Engineer: How does an antibody grip a surface where acidic, basic and hydrophobic side chains lie close together? That is the problem on this winged helix-turn-helix domain-containing protein from Desulfobulbaceae.

The target sequence is: MKKLRSSCMVPPECCVVIEMEKGARLGFRKAVLLQEIEALGSVKQAARVSKIEHSHAQELIREMNRCFTKPLVSYPQVAAPDDHASLTPYGAQMVSTYWKQFEPIWLSILEERARHY

The starting antibody Fv is: VH: DVQLQESGPSLVKPSQTLSLTCSVTGDATGYGSQSWIRKFPGNRLEYMGYVINIVGSRYNPSLKSRISITRDTSKNQYYLDLNSVTTEDTATYYCANSSRGYWGQGTLVTVSA VL: DIVLTQSPATLSVTPGNSVSLSCRASQSIDSGPHWYQQKSHESPRLLIKADGTLMSGIPSRFSGSGSGTDFTLSINSVETEDFGMYFCQQRYDVPRTFGGGTKLEIK

A model of the two together, with the target as the first chain:
């Protein structure tokens, strides 16, 4: 029975990538990271609960803020940005758009799986 | 403005499941993060957990085996289920978006035989 | 879990005087706690964020200070509307935890 686990290396939700605007793309992992930042108010804590390196989370944010037409994540003016972060209004809109498009795709995947069992 | 309203039973018997609903109005994003916090008699506050999307929630480890926090985005509602309650679970339960400072009014739930 | 110890449990003050409320963490935290006020029959109200930012609508007589493990909420010239419970909350580590509260009451 051990062979059955090798056929599903990546959770299916991680394969859902939505093209937002002008070729900017948002995937499941980035959307979750953004939502964790909003929930926790901290990049450091969002990285910790997402089980990724703090520096990798910072790199992902820098990439998103560069590739989208407006920044997705903002920091207060103080010199400790990693402790106190939130989504910009544009970032919140992008996360909302992602989940609105993700949900019907994901429900369709779940329905397909139920038909096989 | 954002408004949060808790609803559910005010009295639950030991060993049953406590089920509460948080209804959110005025949230323009529709996918905000929502948490549950409870206040025990004697003024002790406990952060219970939050929901981040339709596929994930994060819980206080002290409650992990008994708690479920879920959402219905079409209704803009969030749910708390706490299994196998005891009188120690008697508290005022709040739903909140604590990072943005929005809290519901709270609902007192008494666990009693 | 990080334990927050608030002292004193009850603080009696005459309006017009200034007070300081203590919050001590069981380990060092990078930034200060959130500070909440809760009046009778009301929900907690966020006064000051962990970074020291005073929330909109909160009077400037409120301020937060401290570092490491010792943090203070200061209220200059206490007014009658300030009486109630005060809680600190840490957001440095999961789970977020609250202090036991300080009751601010009229002397």

Analyst: It has to cover hydrophobic patches without stranding polar groups. Every structure and outcome here is a computational estimate, and none has been measured. Binder residues carry HC or LC for heavy or light chain, numbered sequentially along each; unprefixed residues are the target's.

Engineer: The first trial puts aspartate in place of HC Tyr31, arginine in place of both HC Ile52 and HC Ile54, and leucine in place of LC Arg91. How does it fare?

Analyst: It ranks far worse, with no reliable pose. The isoleucines originally lie against Gln35, Glu36, Phe102 and Glu103. Charges may fit poorly there, but no single edit can be blamed.

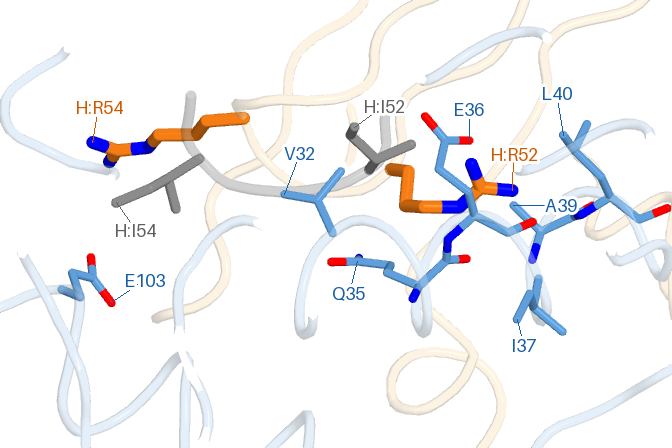
Arginines at HC 52 and 54 near Glu36 and Glu103, overlaid on the starting pose, with old side chains gray, new ones orange and target residues blue. In every panel, a dashed line is a polar contact in that particular model; some don't hold up in repeat predictions, and the text doesn't count them.

Engineer: And arginine in place of LC Asp30, in CDR-L1?

Analyst: That is predicted to strengthen binding and becomes the incumbent. The aspartate pairs with Lys44 but sits near Asp83; arginine instead has a like charge near Lys44. Relieving repulsion from Asp83 may outweigh that cost.

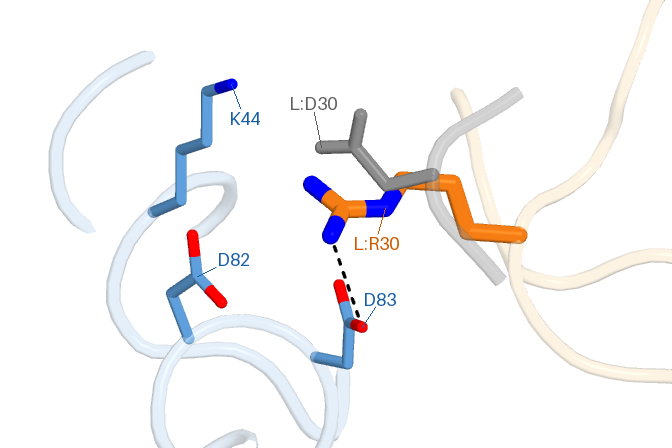
Arginine in place of LC Asp30, with Lys44, Asp82 and Asp83.

Engineer: What about arginine in place of HC Ser99, in CDR-H3?

Analyst: The ranking holds level, so serine stays. Arginine rests against Glu38 and Gly41 where serine only grazes the surface, but LC Asp51 loses His84.

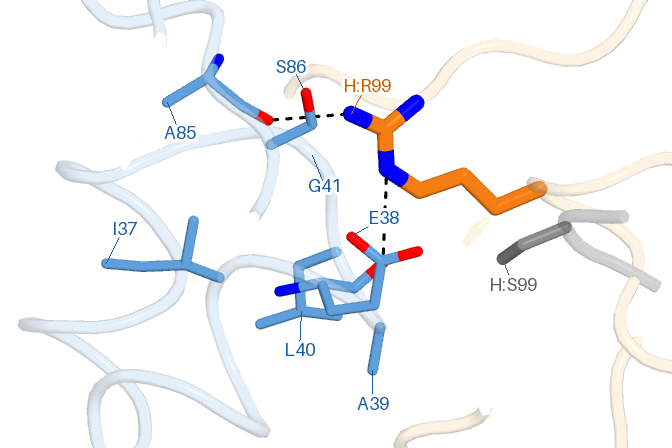
Arginine in place of HC Ser99, near Glu38 and Gly41.

Engineer: Take glutamate in place of HC Gly30, methionine in place of HC Ile54, phenylalanine in place of LC Tyr92 and serine in place of LC Asp93.

Analyst: The set ranks worse and is dropped. Methionine trades Leu107 for Trp99, while the LC salt bridge to Arg48 and HC Ile52's backbone hydrogen bond to Gln35 disappear. Any of these could contribute.

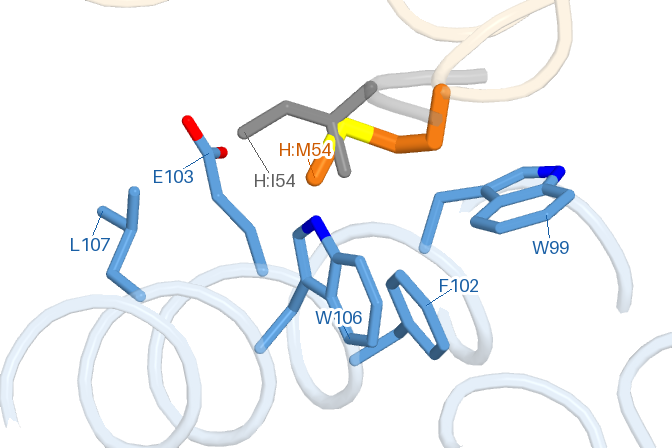
Methionine in place of HC Ile54, with Trp99, Phe102 and Trp106.

Engineer: Threonine in place of HC Ile52, in CDR-H2?

Analyst: This is predicted to weaken binding. Threonine hydrogen-bonds to Gln35 and Glu36, but isoleucine's contact with Val32 goes, along with the loop's packing on Phe102 and HC Arg58's salt bridge to Glu36. The new bonds apparently cannot repay the disturbance.

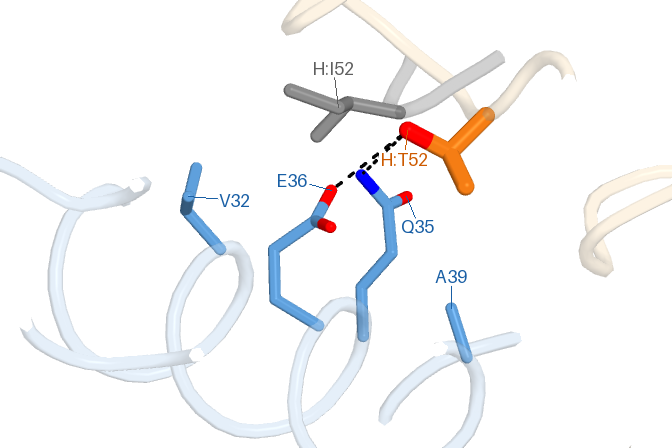
Threonine in place of HC Ile52, with Val32, Gln35 and Glu36.

Engineer: And lysine in place of HC Ile52?

Analyst: It ranks far worse, and no dependable pose emerges. Although Glu36 is nearby, this spot beside Val32 and Gln35 seems to suit a nonpolar side chain.

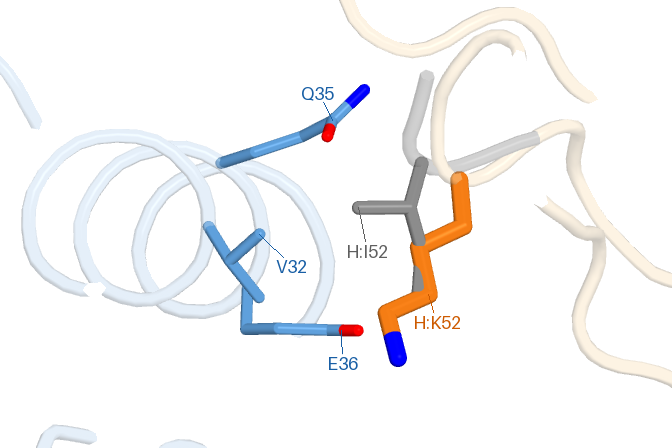
Lysine in place of HC Ile52, near Val32, Gln35 and Glu36.

Engineer: What does phenylalanine in place of HC Tyr50 do?

Analyst: It is predicted to weaken binding greatly, leaving the pose uncertain. Tyrosine lies on Glu36 and Ala39 and hydrogen-bonds to Glu36. Only the hydroxyl is removed, suggesting that this bond anchors the interface.

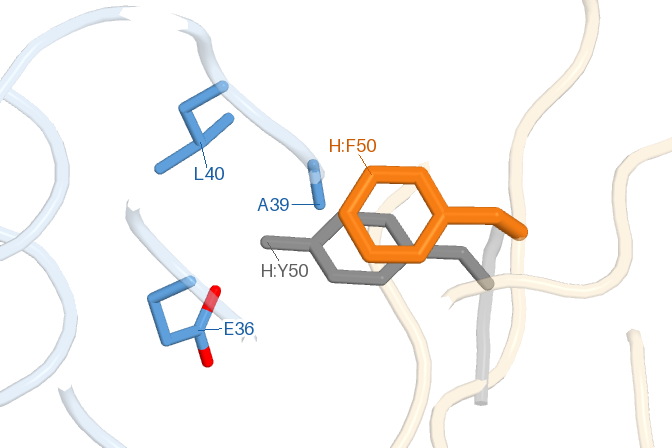
Phenylalanine in place of HC Tyr50, near Glu36, Ala39 and Leu40.

Engineer: Consider histidine in place of HC Tyr31, leucine in place of both HC Ile52 and HC Val55, and asparagine in place of HC Gly56.

Analyst: Together they rank better, and all carry forward. HC Leu55 keeps valine's contacts with Phe28 and Phe102 and adds Glu13 and Trp106. HC Leu52 preserves the backbone bond to Gln35, which HC Asn53 now also hydrogen-bonds. HC His31 meets Ser96, while HC Asn56 makes little contact. Fuller aromatic coverage is a plausible cause, though no edit is isolated.

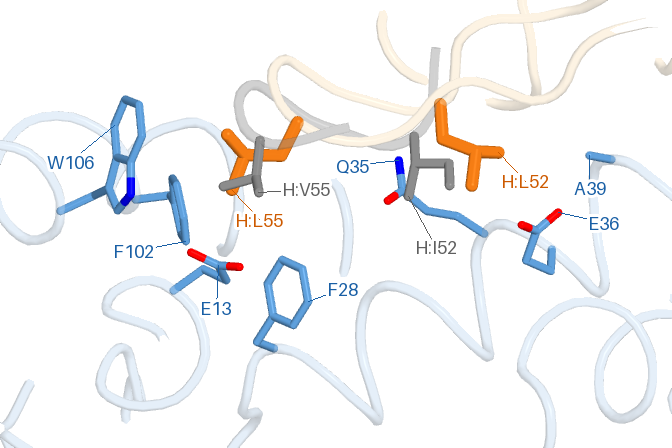
Leucines at HC 52 and 55, with Phe28, Gln35, Phe102 and Trp106.

Engineer: How about proline in place of HC Ser33, serine in place of LC Tyr92 and glutamate in place of LC Asp93?

Analyst: The combination is predicted to strengthen binding and becomes the incumbent. Proline extends serine's packing from Ala39 to Glu38 and may stiffen CDR-H1. Yet the LC edits give up a backbone bond to Gln45 and the Arg48 salt bridge, so contacts explain the gain only partly.

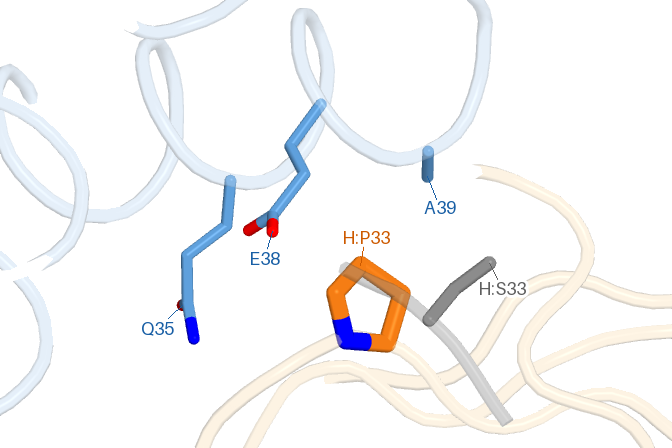
Proline in place of HC Ser33, with Gln35, Glu38 and Ala39.

Engineer: Serine in place of LC Arg91, in CDR-L3?

Analyst: It ranks about the same, so arginine stays. Hydrogen bonds to Ala39's backbone and to Gln45 give way to faint contacts, so they appear dispensable.

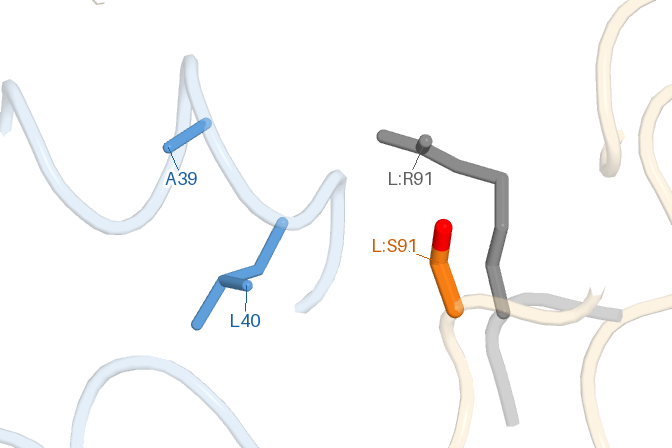
Serine in place of LC Arg91, near Ala39 and Leu40.

Engineer: Now take arginine in place of HC Tyr50, valine in place of HC Ile54, isoleucine in place of HC Leu55 and asparagine in place of LC Arg91.

Analyst: That ranks far worse. Arginine forms a salt bridge with Glu36 but loses tyrosine's contact with Leu40. Valine trades Trp106 for Phe102, isoleucine keeps leucine's partners, and asparagine loses Gln45. Given the phenylalanine trial, losing tyrosine is the leading suspect.

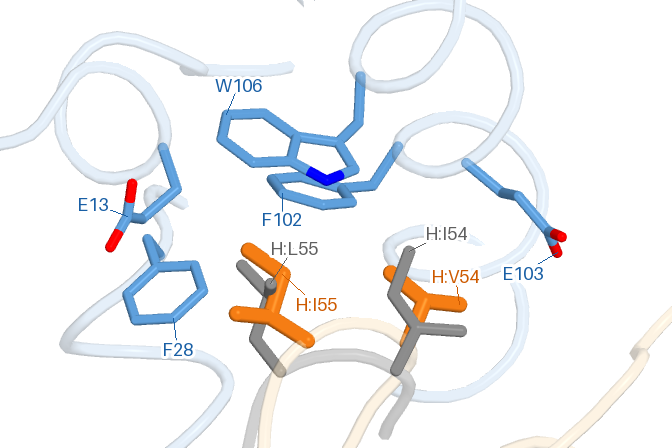
Isoleucine at HC 55 and valine at HC 54, with Phe28, Phe102 and Trp106.

Engineer: Asparagine in place of HC Thr29?

Analyst: Predicted binding is essentially unchanged, and threonine remains. A glancing contact with Ser96 becomes a backbone hydrogen bond, while LC Arg96 slips off Leu40.

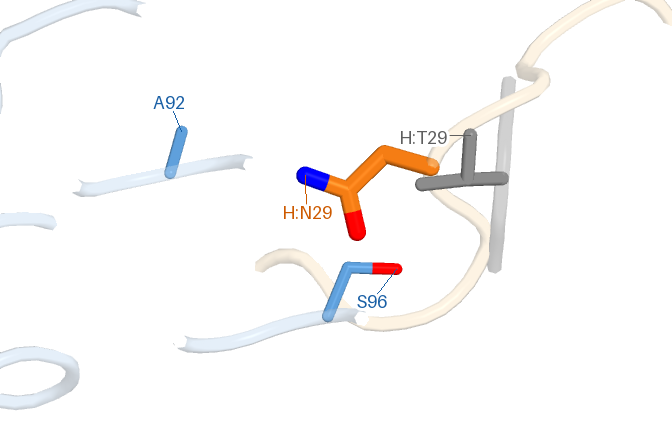
Asparagine in place of HC Thr29, near Ala92 and Ser96.

Engineer: Tyrosine in place of LC Ser31?

Analyst: It ties with the incumbent, which stays. Both residues lie against His84, and losing serine's hydrogen bond to it carries no evident cost.

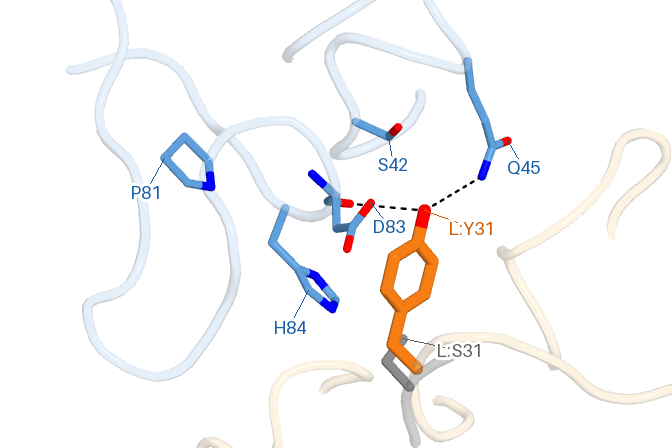
Tyrosine in place of LC Ser31, near Asp83 and His84.

Engineer: What if asparagine in place of HC Thr29, arginine in place of HC Ser99 and serine in place of LC Arg91 come together?

Analyst: They rank level and are not kept. Arginine spreads from Glu38 to Gly41 and bonds to Glu38's backbone, but serine sheds the bonds to Ala39 and Gln45, and asparagine only brushes Ser96.

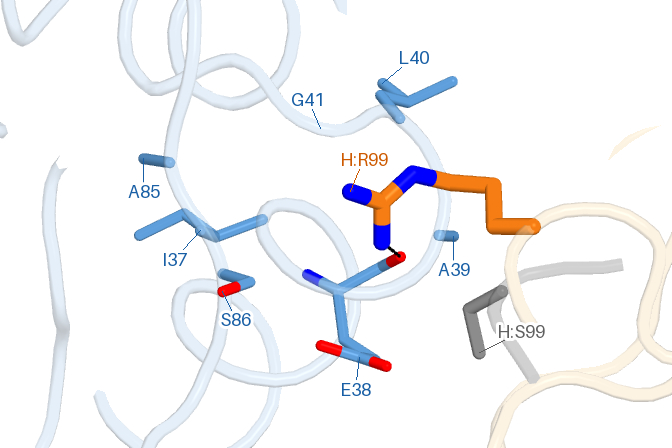
Arginine in place of HC Ser99, along Glu38 to Gly41.

Engineer: Lysine in place of LC Arg30?

Analyst: The ranking hardly moves, so arginine stays. In this incumbent, arginine forms a salt bridge with Asp83, whereas lysine merely skims Asp82. Shedding the original acid may matter more than that bridge.

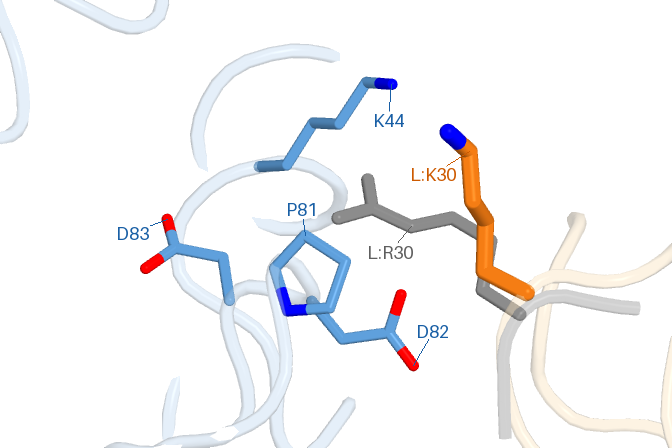
Lysine in place of LC Arg30, with Lys44, Asp82 and Asp83.

Engineer: Take asparagine in place of HC Thr29, tyrosine in place of HC His31, lysine in place of LC Arg30 and alanine in place of LC Asp51.

Analyst: They rank alongside the incumbent without replacing it. Histidine has no steady contact here, whereas tyrosine lies on Ser96, Trp99 and Lys100 and hydrogen-bonds to Glu103. Asparagine bonds to Ser96. Losing the Asp83 bridge and LC Asp51's contact with His84 may offset these gains.

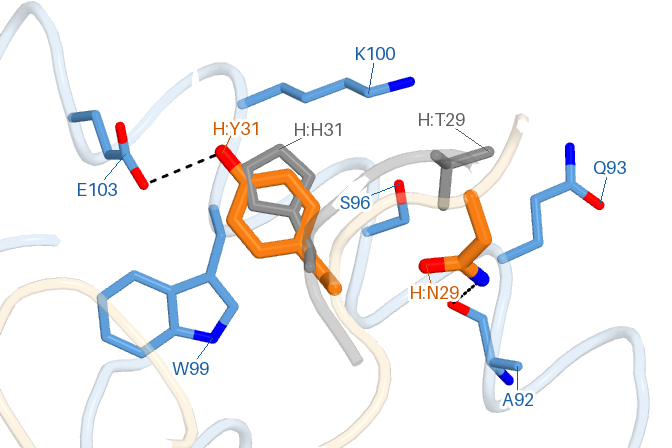
Tyrosine at HC 31 and asparagine at HC 29, with Ser96, Trp99 and Glu103.

Engineer: Methionine in place of LC Arg96?

Analyst: No clear change is predicted, and arginine remains. Its bond to Ala39's backbone and its packing on Leu40 fade to light touches, so neither seems essential.

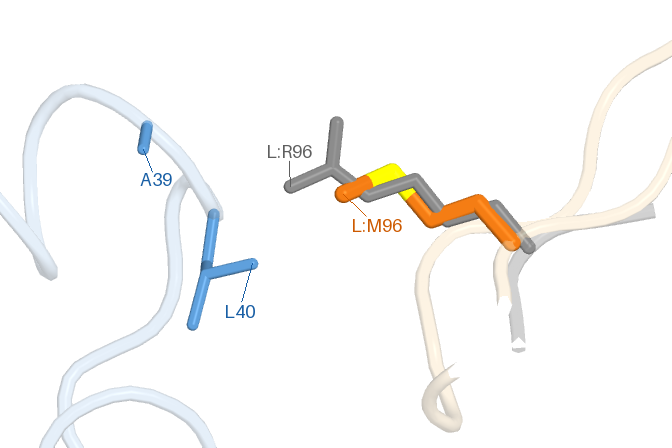
Methionine in place of LC Arg96, near Ala39 and Leu40.

Engineer: And leucine in place of HC Arg58, glycine in place of LC Ala50, and glutamate in place of both LC Asp51 and LC Ser92?

Analyst: The set ranks about even and is not adopted. Leucine exchanges the Glu36 salt bridge for packing on Val49, and glycine loses a faint His84 contact. LC Glu51 shifts from His84 to Ala80, and LC Glu92 gains a backbone bond to Gln45. These changes may cancel.

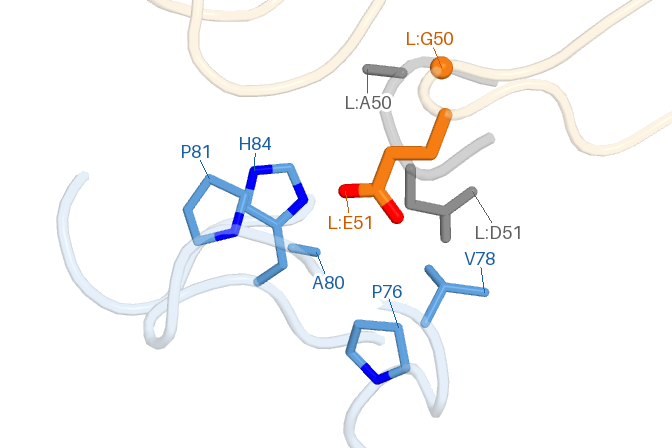
Glutamate at LC 51 and glycine at LC 50, with Ala80, Pro81 and His84.

Engineer: Which design comes out best, and what does this target want?

Analyst: The best carries HC His31, Pro33, Leu52, Leu55 and Asn56, plus LC Arg30, Ser92 and Glu93. It ranks far better than the start, with a confidently predicted interface.

Its sequence is: VH: DVQLQESGPSLVKPSQTLSLTCSVTGDATGHGPQSWIRKFPGNRLEYMGYVLNILNSRYNPSLKSRISITRDTSKNQYYLDLNSVTTEDTATYYCANSSRGYWGQGTLVTVSA VL: DIVLTQSPATLSVTPGNSVSLSCRASQSIRSGPHWYQQKSHESPRLLIKADGTLMSGIPSRFSGSGSGTDFTLSINSVETEDFGMYFCQQRSEVPRTFGGGTKLEIK

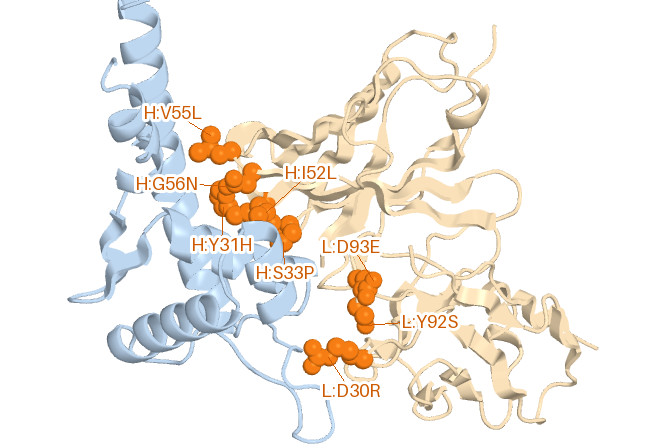
The final complex, target pale blue and binder pale orange, with side chains that differ from the start as orange spheres.

Analyst: The predictions favor an interface carried by CDR-H2. HC 50 wants tyrosine, with its ring on Ala39 and Leu40 and its hydroxyl on Glu36. HC 52 wants leucine or isoleucine beside Gln35. Hydrophobic side chains at HC 54 and 55 cover the aromatic patch of Phe28, Phe102 and Trp106. Leucine at HC 55 and proline at HC 33 are supported only as parts of combinations.

LC 30 favors arginine or lysine near Asp83, while LC 31, 91 and 96 tolerate the single edits tried. The predictions argue against aspartate at LC 30, threonine or lysine at HC 52, and removing HC Tyr50's hydroxyl, and they give no reason to add contacts at the expense of CDR-H2's fit.